Designing a minibinder against the thioesterase FadM

The most distinctive residue at this site was the target's N-terminal methionine, a flexible, hydrophobic side chain just ahead of a β-strand. The target was the bacterial long-chain acyl-CoA thioesterase FadM, and the binder was a 77-residue miniprotein. All structures were modelled, and all binding effects were predicted from them rather than measured.

Target sequence: MKHVIQLTVRPYECDSYGHVNHAVYVNYLEHARMQFLHAVGFDYKGLIAAGFFTVIARLELAYRQPAYADDELTIETEAGEPRRVGGAFQQVIRRGEDVIAEATVHWCVVNAKGRPTRPPAGFDLRGLLK

Starting binder: SRALRALLRVVRKNPDQDLHVKLVQRGDRVRVRVRFEDGSYVEDEIPASERRAFERGARAINRANPGVTLRITFRKQ

Predicted complex (target, then binder):
């Protein structure tokens, strides 16, 4: 299942060369993932209340083309294959048909002691996202 | 089905929202797109053989969740 959001690049998100700052792409990706989880009904607040949370273990980001102020971007988010204690998101940032950036975001669930763990019953994304 | 379970979860998490469920068939596959009021959407594919069962299930979800309006459209290409 693929989730798609849209946004418009704001001028203050760009560096002195007129390009979107490289770190701003990470914020776009995070926003899109949060919107995806909300849209599919993942109970993130319930996970936290149960004493668990998620961390990003690894981010792989390829910059294909620059983005500029006032560009209309789409951010595609898709859950990859689940793993024992986490998973991955595949994300693509586009301007029309042009690929601006591509990412793989590896996440895991951690317990209150910060150790990776399987999510508790009812918080498994595998059944929700496949 | 997976797509129908996903739709149910979306509906339950987005009370009082109008959703547009658009089905587009190409050959033996149907693309299912669920658009939210903010213009974002979720998208998946199902076999064409499952289309009518999906539509029946989506109408049943709508009846059981009266705070949400599901508009369902189908197009064959």
């Amino acid at each position: 299942m693929k989730h798609v959001i849209q946004l418009t690049v704001r001028p203050y998100e760009c560096d002195s060369y007129g390009h979107v700052n490289h770190a701003v792409y990470v914020n776009y990706l995070e926003h899109a993932r949060m919107q995806f989880l909300h849209a599919v009904g993942f109970d993130y607040k319930g996970l936290i209340a149960a004493g668990f949370f998620t961390v990003i273990a690894r981010l792989e980001l390829a910059y294909r083309q620059p983005a500029y102020a006032d560009d209309e971007l789409t951010i595609e988010t898709e859950a990859g294959e689940p793993r024992r204690v986490g998973g991955a998101f595949q994300q693509v940032i586009r301007r029309g048909e042009d690929v601006i950036a591509e990412a793989t975001v590896h996440w895991c669930v951690v317990n209150a002691k910060g150790r990776p763990t399987r999510p508790p019953a009812g918080f498994d994304l595998r059944g929700l996202l496949k | 089905s997976r797509a129908l379970r996903a739709l149910l979860r979306v509906v339950r998490k987005n009370p009082d929202q109008d959703l547009h469920v658009k089905l587009v068939q190409r050959g033996d596959r149907v693309r299912v797109r669920v658009r939210f009021e903010d213009g974002s959407y979720v998208e998946d594919e199902i076999p064409a053989s499952e289309r009518r069962a999906f539509e029946r299930g989506a109408r049943a979800i709508n009846r059981a969740n009266p705070g949400v309006t599901l508009r369902i459209t189908f197009r064959k290409q």

1. The first candidate carried A53->D in the binder's second helix. The starting design had no reliable placement on FadM, so A53 had no assignable contacts. Predicted binding stayed about level. The added charge left the placement unresolved, and the mutation was dropped.

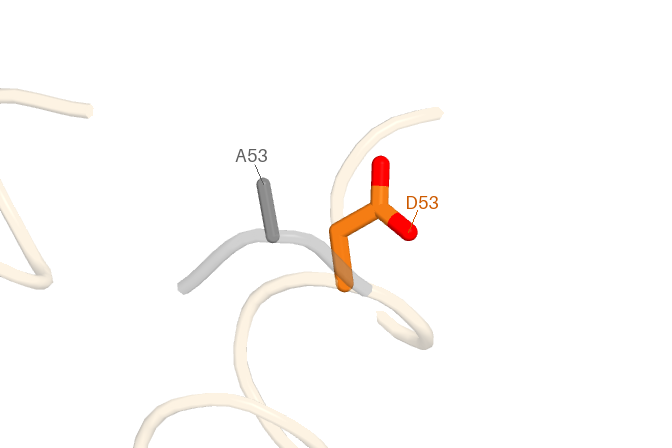
A53->D, with the old side chain gray and the new one orange; target residues, blue in close-ups, are too distant to appear here. The close-ups each come from a single predicted structure, whose polar contacts are dashed; the description keeps to bonds found in a majority of the models.

2. I46->L in strand 3 came with T73->D in strand 4, both at positions without known partners. The short version: likely no change in predicted binding. Neither new residue held a consistent contact with FadM, and the starting design stayed.

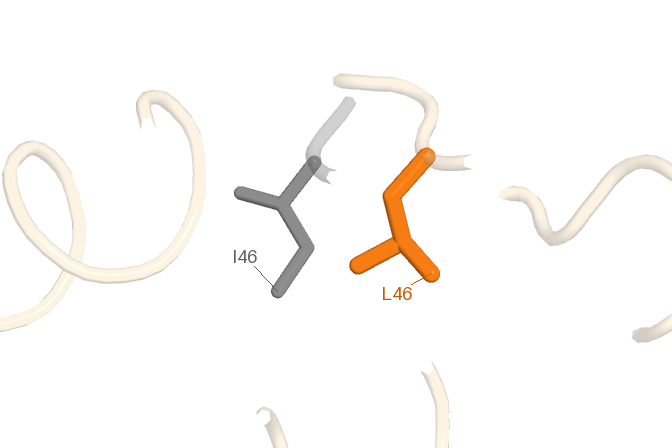
I46->L, with no target residue near enough to draw.

3. E43->I and D44->E altered adjacent acidic residues in strand 3, whose contacts were also undefined. The variant showed essentially unchanged predicted binding and was set aside. It still had no dependable docking position, so it said little about either side chain.

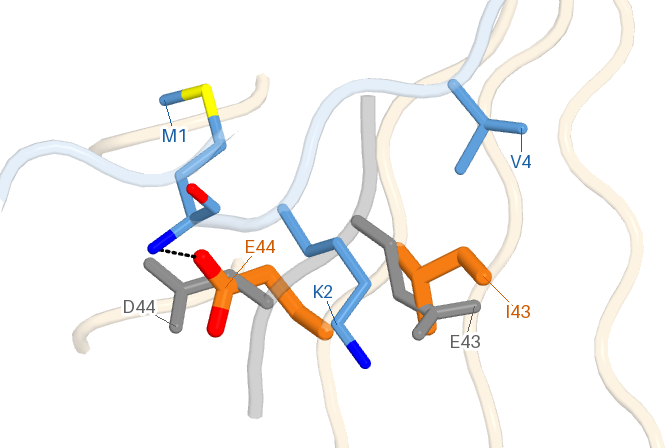
E43->I and D44->E, with target M1, K2 and V4.

4. K13->G removed a long, positive side chain, with no established partner, from the end of helix 1. It was predicted to improve binding, and this became the best design so far. The binder now had a defined placement, with G13 grazing target H38 and G41. Glycine may have eased the helix end into position, but such faint contacts did not explain the gain.

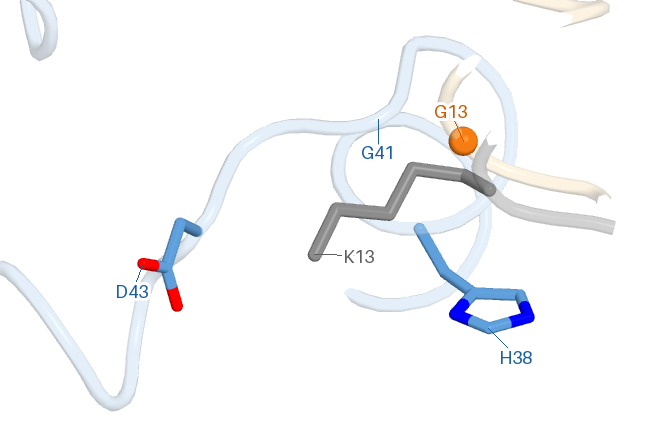
K13->G, with target H38, G41 and D43.

5. R9->N was paired with the reversion G13->K. Binder R9 had lain against target G127 and L128, hydrogen-bonding to the G127 backbone, while G13 brushed target H38 and G41. Against the best design so far, this candidate ranked lower for predicted binding and was dropped. Its placement became uncertain. Asparagine may have been too short to replace arginine, although that mutation was not tested alone.

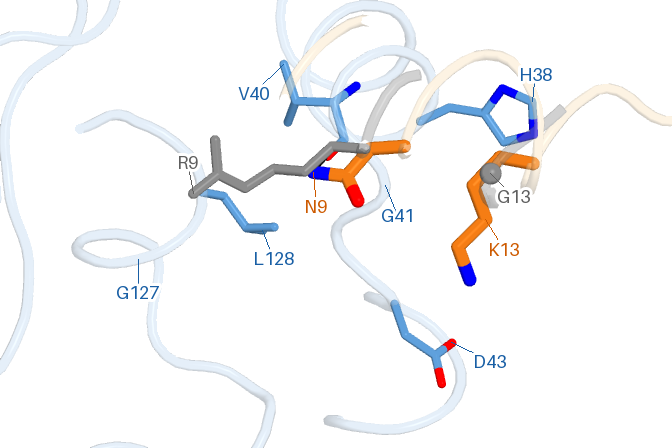
R9->N and G13->K, with target H38, V40, G41, D43, G127 and L128.

6. R12->L replaced a helix 1 arginine that had no lasting contact with FadM. Predicted binding held roughly steady, and R12 stayed. Leucine found no partner either, and binder A6 lost its packing against target M1 at little apparent cost.

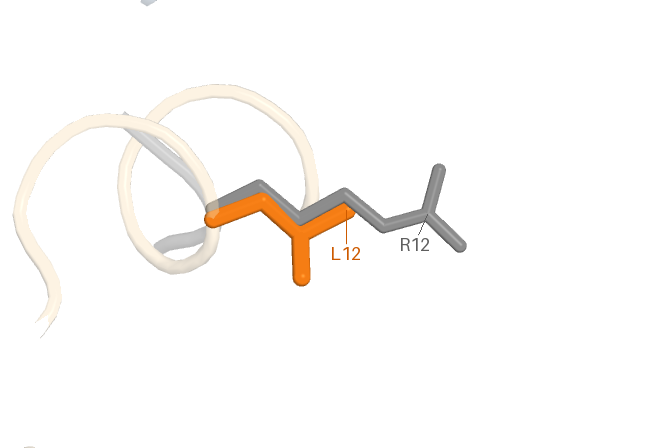
R12->L, with no target residue in drawing range.

7. A60->D put a charge at a helix 2 position that did not engage the target. The predicted effect on binding was next to none, so it was not kept. The aspartate also stayed out of the interface, presumably the reason it mattered so little.

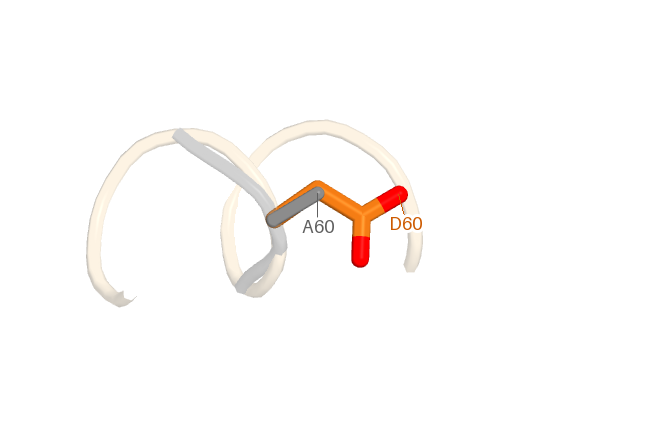
A60->D, with no target residue close enough to show.

8. V11->I was combined with G13->K in helix 1. V11 had no regular partner, and G13 only skimmed target H38 and G41. The variant showed better predicted binding, and both mutations were carried forward. K13 rested against target G41, while I11 made no stable contact. Binder L7 and V10 now packed against target M1 in place of A6, and binder R9 gained a hydrogen bond to the backbone of target V40. With lysine restored, this design differed from the start only by V11->I, which suggested that the larger hydrophobic residue helped indirectly, perhaps by adjusting how the helix sat.

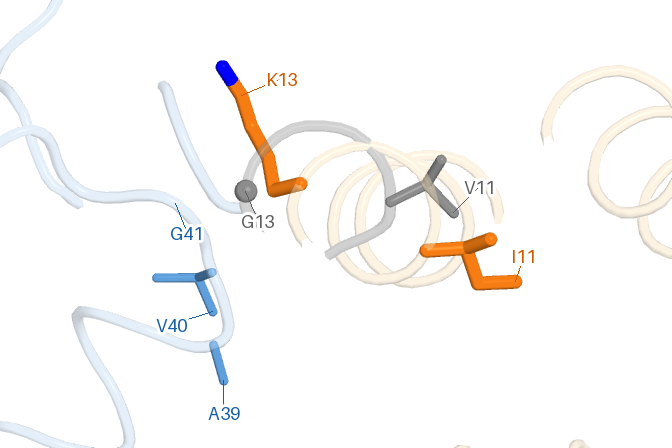
V11->I and G13->K, with target A39, V40 and G41.

9. F36->Q and E43->Q changed strands 2 and 3. F36 had leaned on target A39, and E43 had formed a backbone hydrogen bond and a salt bridge with target K2. The pair was predicted to impair binding severely and was rejected. No reliable placement remained. Glutamine offers neither an aromatic face nor a negative charge, so either loss could have been responsible.

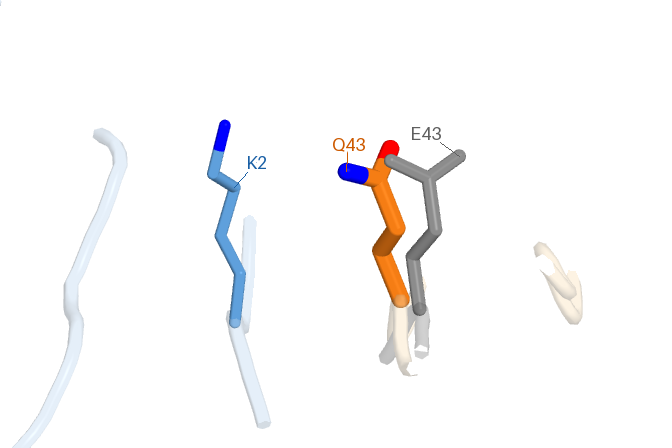
E43->Q, with target K2.

10. L7->A and F36->V shortened hydrophobic residues that had touched target M1 and A39, respectively. Compared with the best design so far, the candidate ranked far lower for predicted binding and was discarded. It no longer docked convincingly. The smaller side chains plausibly left gaps at the interface or within the binder, though their effects could not be separated.

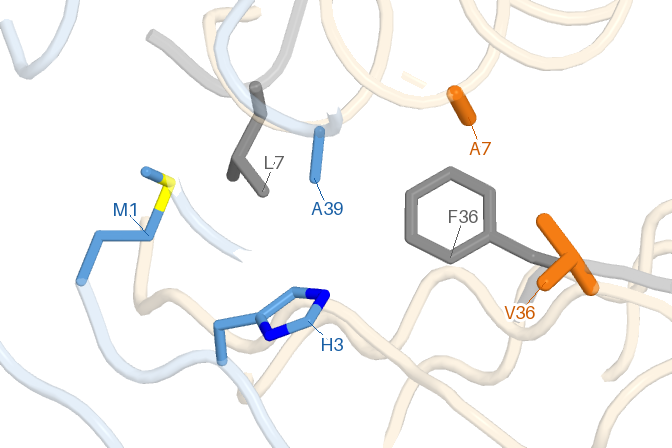
L7->A and F36->V, with target M1, H3 and A39.

11. A6->Y came with N14->I. A6 in helix 1 had lightly touched target M1, L129 and K130, and N14, in the following loop, had hydrogen-bonded to the backbone of target A39. Predicted binding dropped sharply, and neither was kept. Y6 packed against target M1, V40 and L129, but I14 had no partner. Binder L7 lost target M1, V10 lost target V40, and R9 moved its hydrogen bond from target V40 to G127. The ring may have displaced its neighbours, and isoleucine's side chain could not replace the asparagine hydrogen bond.

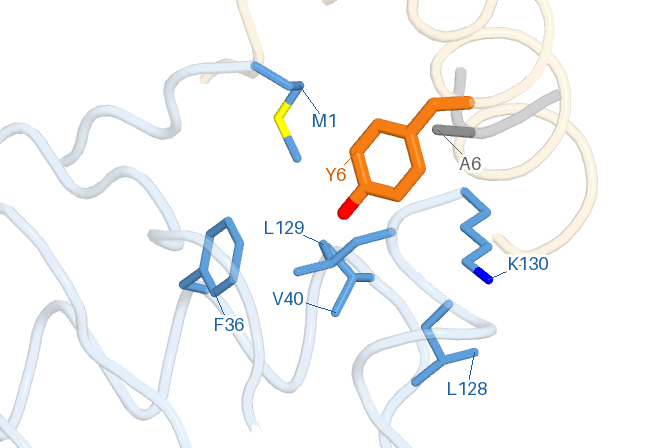
A6->Y, with target M1, F36, V40, L128, L129 and K130.

12. A6->S was tried with V42->Y. A6 had only glancing contact with target M1, L129 and K130, whereas V42 in strand 3 sat against target M1 and H3. In short, computed binding was much worse, and the pair was dropped. The binder lost its defined placement. Tyrosine may have been too bulky for valine's space, though serine, a poorer helix former than alanine, could have contributed.

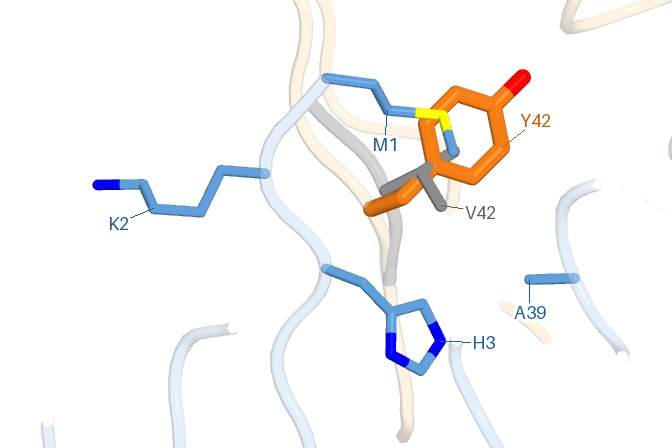
V42->Y, with target M1, K2, H3 and A39.

13. L7->V and Y41->M came next. L7 had contacted target M1, while Y41 in strand 3 packed against target V4 and paired with its backbone. The variant showed far poorer predicted binding and was rejected. M41 preserved those V4 interactions, but V7 lost touch with FadM and the binder shifted. Binder R2 and A6 picked up target M1, and R5 bonded to the backbone of target K130, while R9 left target L128 and V10 left target M1 and V40. That pattern suggested the shorter, β-branched valine had unsettled helix 1, without ruling out Y41->M.

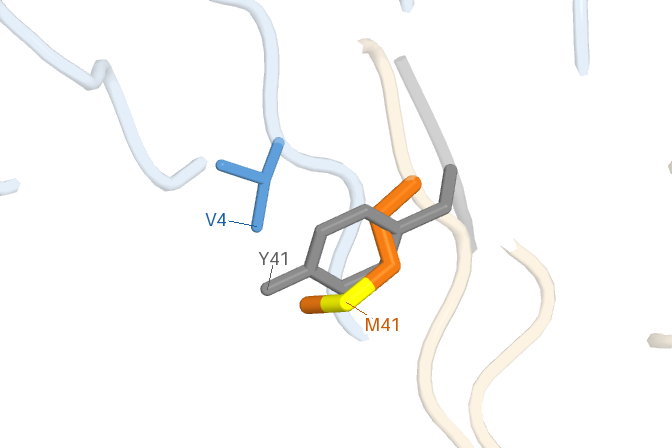
Y41->M, with target V4.

14. K13->L and V42->Q replaced the residues lying against target G41 and against target M1 and H3, respectively. Together they were predicted to weaken binding greatly, and neither was retained. L13 still reached target G41, but Q42 kept only target M1. Binder L7 and V10 came off target M1, and R9 packed against target V40 instead of L128. A polar amide may have disturbed the hydrophobic cluster around the methionine, although the leucine's share was unknown.

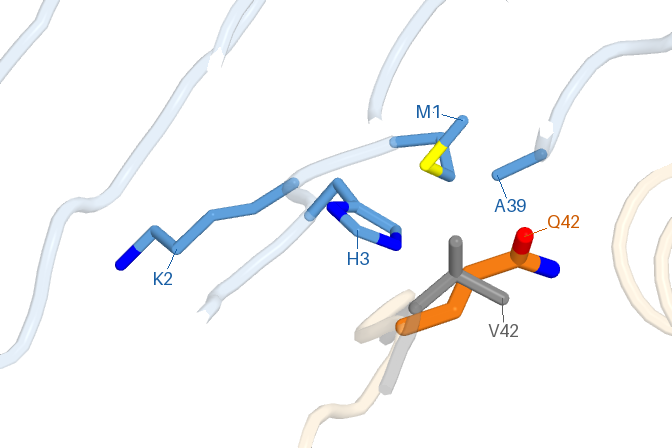
V42->Q, with target M1, K2, H3 and A39.

15. R5->Q neutralized a helix 1 residue that had rested against target K130. It ranked about equal to the best design so far for predicted binding, so R5 stayed. Glutamine gave up the contact, suggesting that this meeting of like-charged residues had contributed little.

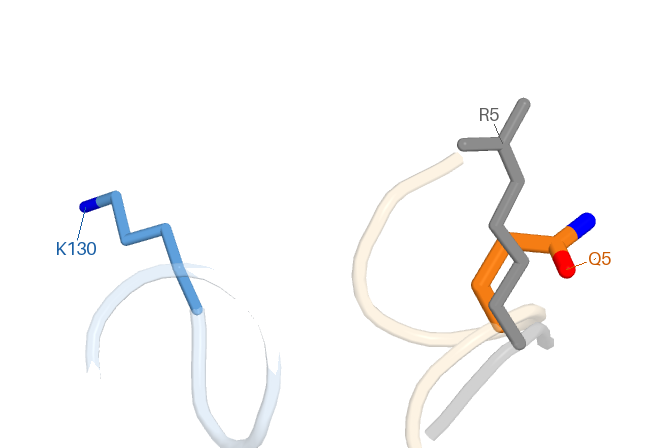
R5->Q, with target K130.

16. R12->E was paired with S40->A. R12 had no persistent partner, and S40 in strand 3 lay against target I5. Expected binding stayed about level, and the pair was not adopted. E12 remained unengaged and A40 still met I5, while binder R9 lost its hydrogen bond to target V40. Neither that bond nor the serine hydroxyl seemed essential.

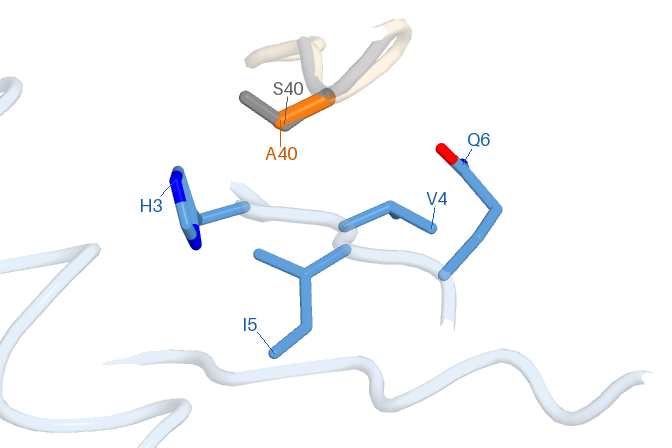
S40->A, with target H3, V4, I5 and Q6.

17. V68->R in a loop came with F74->Y in strand 4, where neither original residue had a steady hold on FadM. The short version: better predicted binding, and both mutations were kept. Neither new residue engaged the target, so the contacts did not explain the gain. An effect on the binder's own fold was possible, but could not be assigned to either mutation.

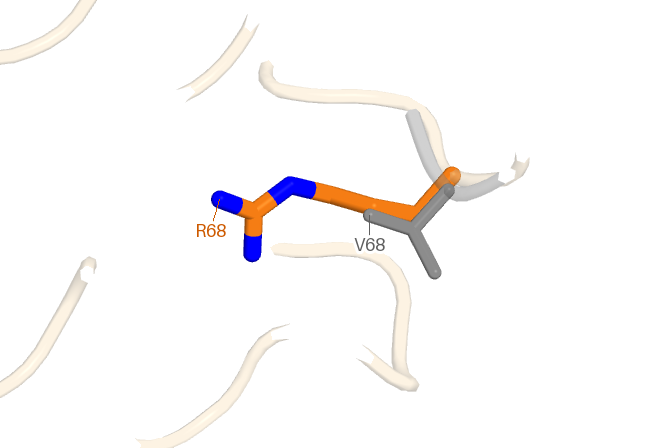
V68->R, with no target residue near enough to appear.

Candidate 17 was the best overall, differing from the start by V11->I, V68->R and F74->Y. Its predicted binding was far better than the starting design's, and its interface was confidently modelled.

Final binder: SRALRALLRVIRKNPDQDLHVKLVQRGDRVRVRVRFEDGSYVEDEIPASERRAFERGARAINRANPGRTLRITYRKQ

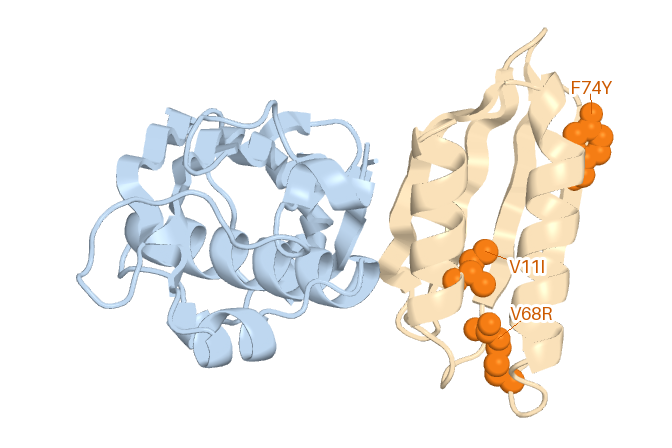
The final complex, with the target pale blue, the binder pale orange and side chains that differ from the start as orange spheres.

For this site, the predictions favored a binder that surrounded target M1 with medium-sized hydrophobic side chains, here L7, V10 and V42, while binder D44 packed against it and hydrogen-bonded to its backbone. They also favored strand pairing, with binder Y41 and E43 bonded backbone to backbone with target V4 and K2. An acid at binder position 43 complemented target K2, and either serine or alanine at position 40 suited target I5.

Around the target's helix, the favored design placed aromatic F36 against target A39 and K13 against target G41. Its hydrogen-bond donors reached exposed backbone, N14 at target A39 and R9 at target V40 and G41, while the small A6 fitted against target L129.

The changes to avoid, all inferred from paired mutations, were shrinking binder L7 or F36, putting bulky or polar residues at positions 6 and 42, and giving up the polar interactions of R9, N14 or E43. Binder positions 5, 12 and 60 tolerated the substitutions tried. None of the three residues that differed from the start made steady contact with FadM, so the predictions favored preserving the contact residues while varying the scaffold behind them.